# Side-chain swaps in a minibinder against a Hamiltosporidium protein

The target was a putative RNA-binding protein from Hamiltosporidium, or possibly one domain of it.

Target sequence: MIFRAHISNLHKSCTQETLLKEFKGYSNILEIKVPKNKYGYNKGYAFIDFSSSVEYLRFIKENNGTFINGKPIKIRKSKNSPLNENMVIYKK

Starting binder sequence: GEEYYLTESDVLDFYERVKNISAEKLYNLFKNYITDEDQKERILRLVRIDDPDALIDELLGIIAQLAQETGKSASEIMDEILANQ

This is the structural model for those sequences.
Amino acid sequence: MIFRAHISNLHKSCTQETLLKEFKGYSNILEIKVPKNKYGYNKGYAFIDFSSSVEYLRFIKENNGTFINGKPIKIRKSKNSPLNENMVIYKK
Amino acid sequence: GEEYYLTESDVLDFYERVKNISAEKLYNLFKNYITDEDQKERILRLVRIDDPDALIDELLGIIAQLAQETGKSASEIMDEILANQ
């Protein structure tokens, strides 16, 4: 039920607010997490949790390589399925 | 509960096919394939609040189930359902 994307190559000035504004067009975001170092700057990565597999896959396709604060972000799936990386599971 | 599977490619393909179709029209195309009353209630709610990504997720579940039950590809199922427009 939760689909986590990993965003890397973030500009040091990016905050949770930066990402909230950038991705406001996605209505099924559950959480944006931006880990910070002891100086208050992000660690170069973030996580976004989605409740919709469609929105999650669409998000990765649409935003990978786009520029935020002058840097191209890199987006991947946060966890690998040990069985099948390219499958979505539906339960009755 | 049974589990049904689609490729990520099938998921994105369906999204691209239906992204410009209204929620009400999508419901009408799929309504005769909905056999689970709890799913029907969820779908009707998603149509009312106009949450297209969540609605498409529910409809993909129907496609996945039909593909497994019939042995047809997801693309063939999509073609059949959407041809009734």

All structures here were predicted, and every binding outcome was computed from them rather than measured.

Trial 1. D57E lengthened an acidic side chain in the binder's fourth helix, where D57 hydrogen-bonded to target S53, including its backbone, and rested against target V54. The model suggested that the swap hindered recognition of the target. No reliable pose emerged, so there were no new contacts to explain the loss. The starting design remained the template, the design on which the next swap was made.

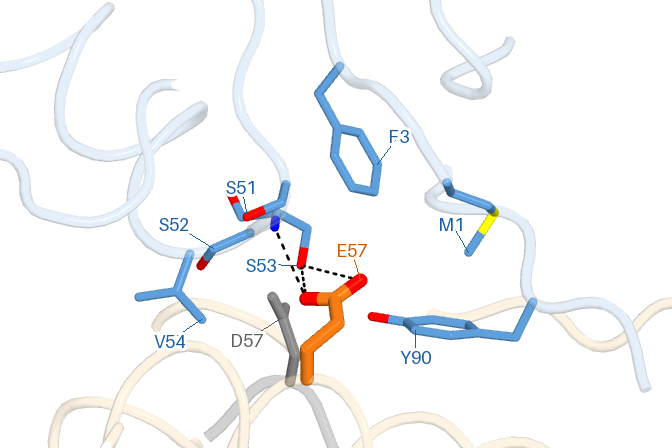
D57E near target F3, S53 and V54, with the old side chain in gray, the new one in orange and target residues in blue. The close-ups each come from a single predicted structure, whose polar contacts are dashed; the discussion ignores those that don't recur across predictions.

Trial 2. E8D shortened an acid in the binder's first helix. E8 touched target L57 and N86, formed a salt bridge with K77 and shared a backbone hydrogen bond with N86. The variant's predicted affinity increased, and it became the template. D8 kept all these contacts, perhaps holding the salt bridge with less flexibility to give up. Elsewhere, binder D53 replaced D51 in bonding to target N28, binder E3 lost its salt bridge to target K91, and binder V11 left target V54.

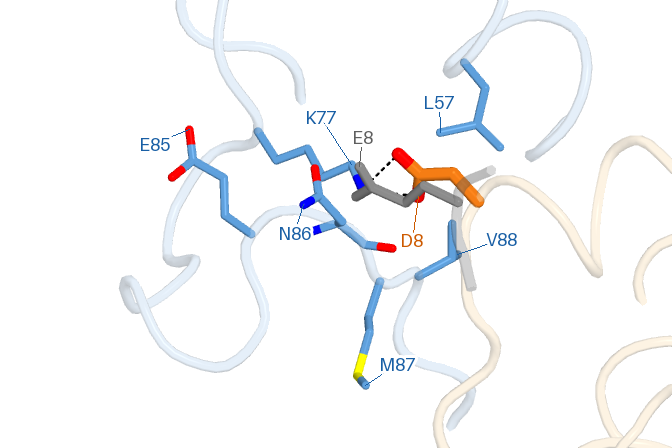
E8D beside target L57, K77 and N86.

Trial 3. D57Y put a phenol ring in place of the binder aspartate that now lay against target F3, S52 and S53 and hydrogen-bonded to S53. The prediction was that, should this swap be made, recognition would deteriorate sharply. The variant could not be placed with confidence. Tyrosine was probably a poor substitute for a compact carboxylate accepting hydrogen bonds at the start of a target helix.

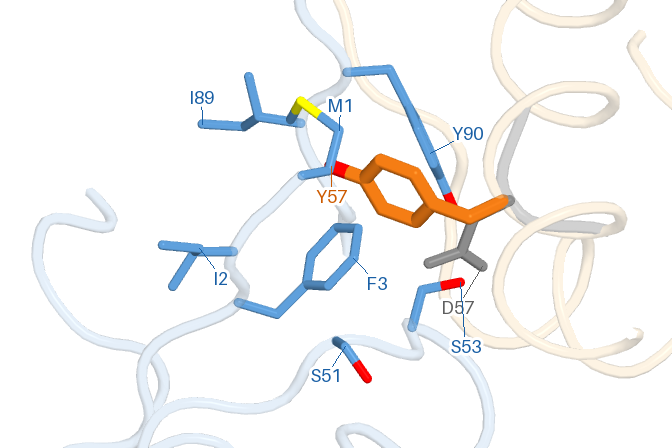
D57Y overlaid on the template's pose, near target F3, S51 and S53.

Trial 4. D57F tried a purely hydrophobic ring at the same binder position, facing target F3, S52 and S53. Once it was introduced, the modelled interaction weakened greatly, again with no dependable pose. Phenylalanine's side chain cannot reproduce the hydrogen bonds to target S53, and having the target's F3 ring nearby apparently did not compensate.

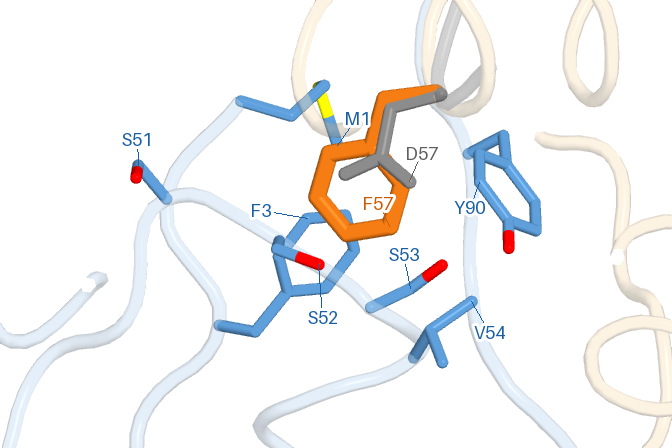
D57F overlaid on the template's pose, near target F3, S52 and S53.

Trial 5. V11T replaced a methyl group with a hydroxyl in the binder's first helix, where V11 nestled against target L57, V88 and Y90. With this swap, the binder was predicted to rank alongside the template, which was kept. Of those partners T11 retained only L57, while binder T7 gained contact with target M87. Threonine's close match to valine in size and shape may have made the polarity tolerable.

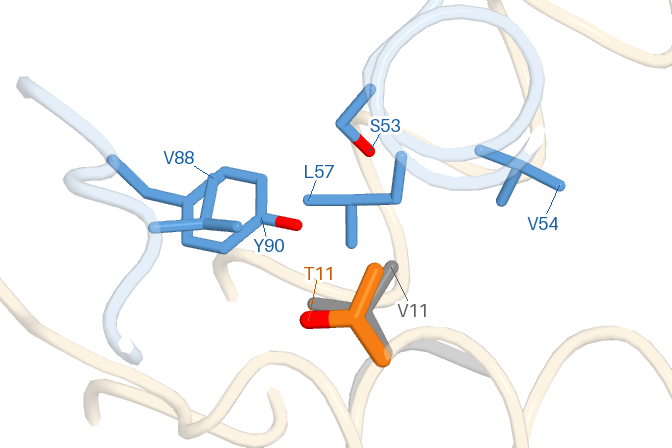
V11T among target L57, V88 and Y90.

Trial 6. V11I added a carbon to the same binder valine, next to target L57, V88 and Y90. The model suggested that this hindered recognition. I11 touched target V54 and L57 but no longer V88 or Y90. Threonine had lost those two partners without penalty, so the extra bulk was the likelier cause.

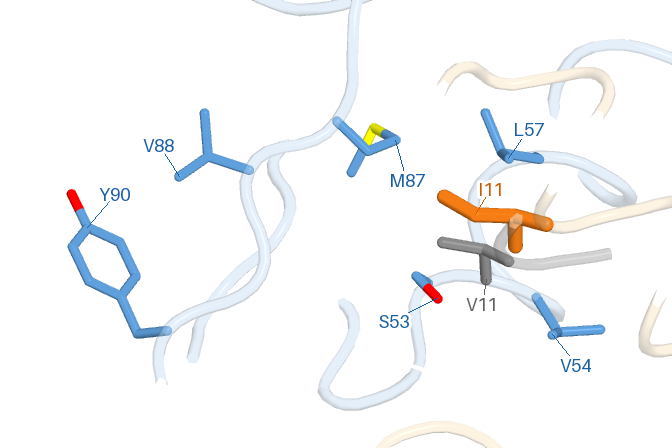
V11I among target V54, L57, V88 and Y90.

Trial 7. T7S, D8Y and L60Y were made together. In the binder's strand, T7 only grazed target N86 and M87. Binder D8 held target K77, L57 and N86, and L60 in the fourth helix leaned on target Y90. The variant's predicted affinity decreased steeply, and no trustworthy pose was found. Losing the salt bridge or crowding target Y90 could have been responsible, but the three effects could not be separated.

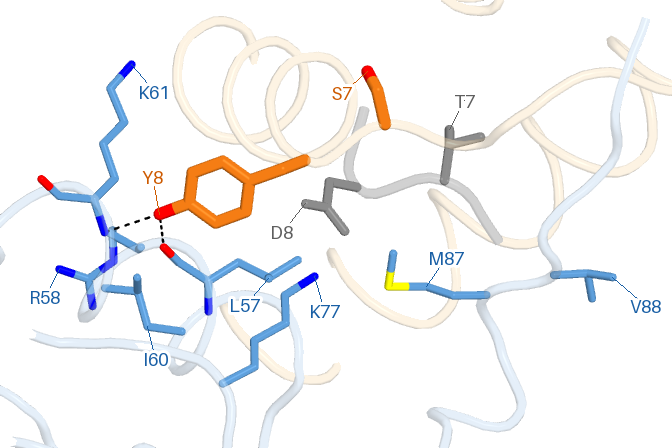
D8Y and T7S with target L57, K61, K77 and M87.

Trial 8. D57E was made on the template carrying D8, in which binder D57 touched target F3, S52 and S53 and hydrogen-bonded to S53. Should the swap be made here, the prediction ran, recognition would improve, and the variant became the template. E57 kept the aspartate's contacts, while binder V11 gained packing against target S53 and V54, and binder D53 against target N28. The same swap had lost ground in trial 1, and only E8D distinguished the two backgrounds. That change may have seated the binder in a way that suited the longer acid.

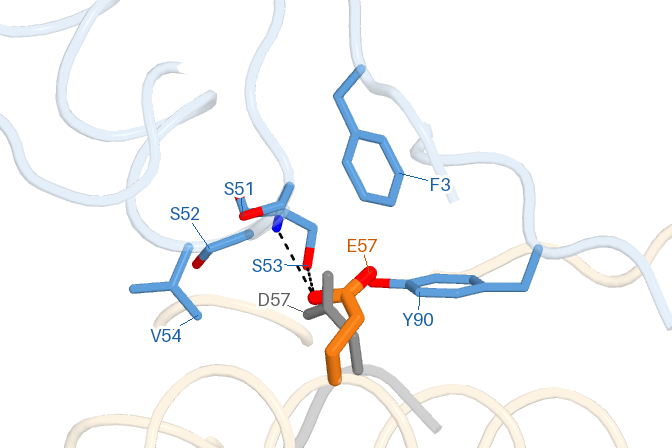
D57E beside target F3, S52 and S53.

Trial 9. A64I enlarged a small residue in the binder's fourth helix that touched target Y90. Once it was introduced, the computed interaction weakened greatly. I64 still met Y90 and binder Y15 gained target R58, but binder L60, V11 and D53 lost their packing against target Y90, V88 and N28, respectively. The branched side chain probably acted as a wedge between closely fitted surfaces.

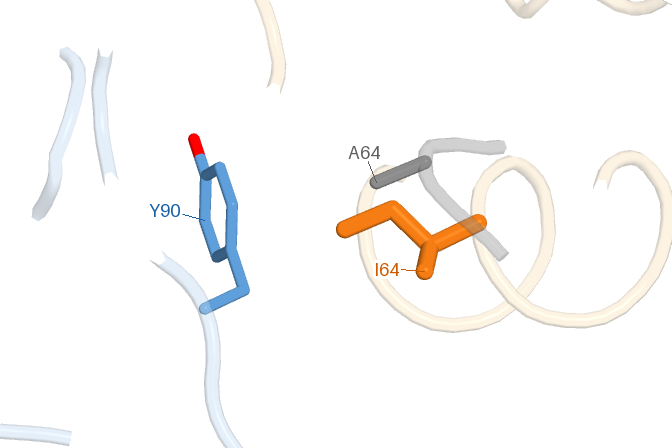
A64I next to target Y90.

Trial 10. T7S alone removed a methyl group from the binder strand residue that skimmed target N86 and M87. With it, the binder was expected to rank level with the template, and the swap was not carried forward. S7 made the same marginal contacts, although binder E57 lost touch with target F3. The methyl seemed to matter little, which pointed toward D8Y, L60Y or the combination as the trouble in trial 7.

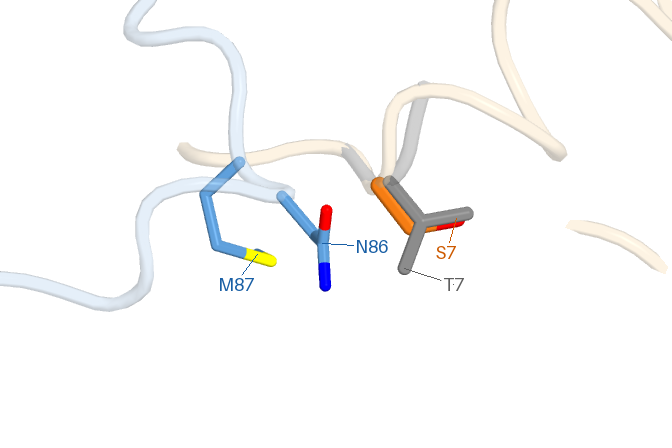
T7S beside target N86 and M87.

Trial 11. E57K reversed the charge of the binder residue that lay against target F3, S52 and S53 and hydrogen-bonded to S53. The model suggested that this severely hindered recognition, and it gave no reliable pose. Lysine's ammonium group cannot accept hydrogen bonds, so this result, like those for the two aromatic rings, implied that the site favored a carboxylate.

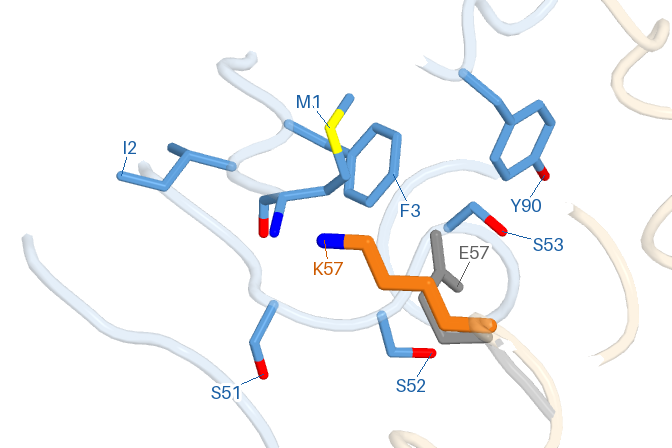
E57K overlaid on the template's pose, near target F3, S52 and S53.

Trial 12. Y5G removed a side chain in the binder's strand that covered target M87 and I89. The variant's predicted affinity decreased. G5 made only glancing contact with target M87, V88 and I89. The likely costs were lost hydrophobic packing and a more flexible backbone in a strand that paired with the target's own.

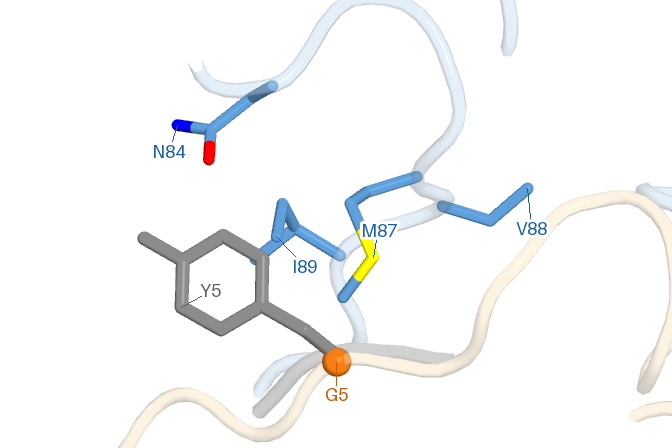
Y5G opposite target M87, V88 and I89.

Trial 13. E2M, D36K and L60M were combined. Binder E2, in a loop, shared a backbone hydrogen bond with target K92. Binder D36, in another loop, scarcely reached K92, and binder L60 rested on target Y90. Should all three be made, recognition was predicted to deteriorate sharply. With no confident placement, contacts could not explain why. Repulsion between binder K36 and target K92 was one possibility and a poorer fit at target Y90 another, but no swap was isolated.

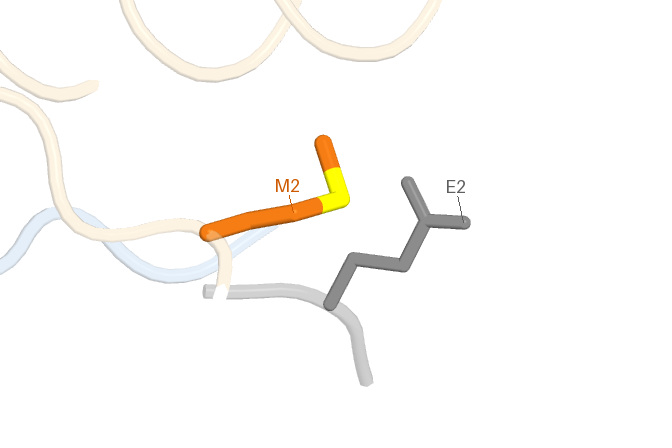
E2M overlaid on the template's pose, with no target residue close enough to be drawn.

Trial 14. Y5L, I21M and G61Y came together. Binder Y5 lay over target M87 and I89, the binder's loop residue I21 had no steady target contact, and G61 in its fourth helix just brushed target Y90. Once they were introduced, the modelled interaction strengthened, and all three entered the template. L5 kept both partners, M21 still made no steady contact, Y61 packed against target M1 and Y90, and binder T7 gained target M87. Filling the space beside Y90 and replacing a helical glycine were plausible benefits, though no single swap could be credited.

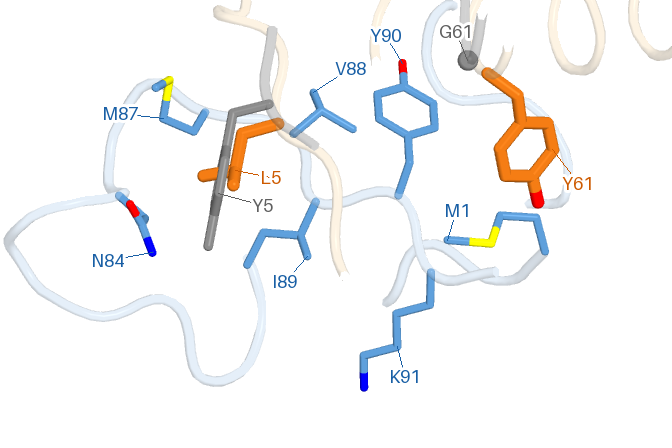
Y5L and G61Y with target M1, M87, I89 and Y90.

Trial 15. Y61V put a small branched side chain in place of the binder ring that touched target M1 and Y90. With it, the binder likely ranked alongside the template in predicted binding, so Y61 stayed. V61 touched only Y90. Binder Q65 gained a hydrogen bond to target K92, while binder V11 lost target S53 and binder E57 lost target F3. The ring and its reach to M1 appeared dispensable, or were offset by the new bond.

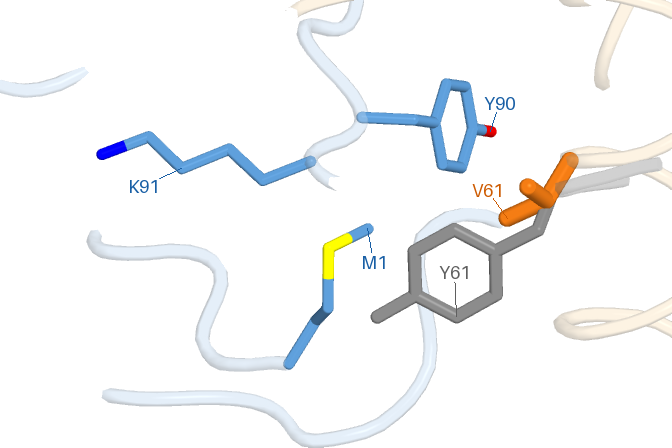
Y61V near target M1, Y90 and K91.

Trial 16. L6I moved the branch point of a binder strand residue that shared a backbone hydrogen bond with target V88 and pressed against target Y90. The model suggested that the swap hindered recognition. I6 kept both interactions, but binder V11 lost contact with Y90. Branching closer to the backbone may have disturbed the way neighboring side chains fitted around that ring.

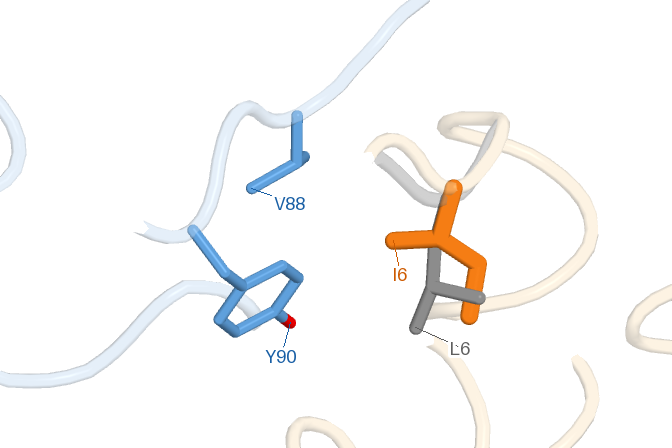
L6I beside target V88 and Y90.

Trial 17. Y61I replaced the binder tyrosine lying against target M1 and Y90 with a medium-sized aliphatic residue. The variant's predicted affinity was maintained, and the template was unchanged. I61 kept Y90 alone. Binder E57 gained a hydrogen bond to target S52 but left F3, and binder V11 left target S53. Tyrosine, valine and isoleucine all reached Y90, which may explain why they fared alike.

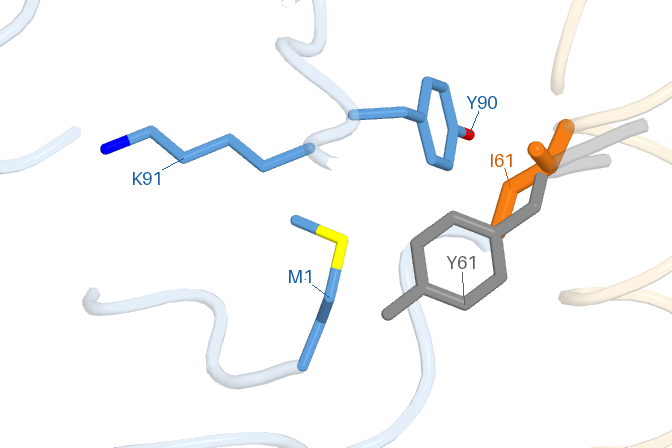
Y61I near target M1, Y90 and K91.

Trial 18. D8I made a hydrophobic residue of the binder aspartate that paired with target K77, touched L57 and N86, and shared a backbone hydrogen bond with N86. Should this swap be made, recognition was expected to deteriorate greatly, so D8 stayed. No credible pose emerged. Loss of the salt bridge was the likely reason, consistent with both acids supporting a pose and with the poor showing of the variant containing D8Y.

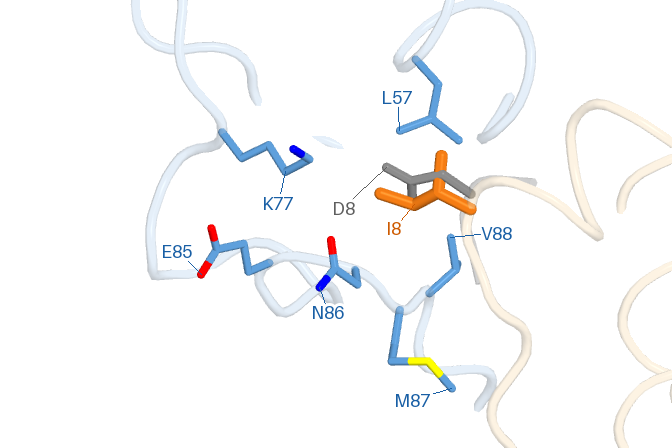
D8I beside target L57, K77 and N86.

The best design overall was the template from trial 14, carrying Y5L, E8D, I21M, D57E and G61Y. It was predicted to bind far better than the starting design, and its interface was modelled with confidence.

Final binder sequence: GEEYLLTDSDVLDFYERVKNMSAEKLYNLFKNYITDEDQKERILRLVRIDDPDALIEELLYIIAQLAQETGKSASEIMDEILANQ

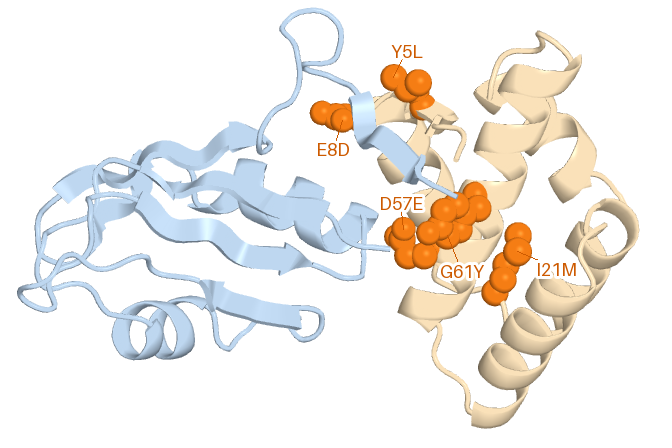
The whole final complex, with the target in pale blue, the binder in pale orange and the side chains that differ from the start as orange spheres.

Against this target, the predictions favored a binder strand that paired through the backbones of Y4 and L6 with target Y90 and V88, supported by two acidic anchors. At binder position 8, facing target K77, aspartate did better than glutamate. At binder position 57, a carboxylate bonded to target S53, with glutamate preferred only once D8 was present.

The predictions also favored closely fitted hydrophobic packing. On the binder, that meant leucine or tyrosine at position 5 over target M87 and I89, a valine-sized residue at 11 against target L57, and L6, L60 and a small A64 around target Y90, although L60 was never changed alone. Binder position 61 accepted tyrosine, valine or isoleucine, and position 7 threonine or serine. The changes they disfavored were removing either anchor's carboxylate, stripping position 5 to glycine, and putting isoleucine at 6, 11 or especially 64.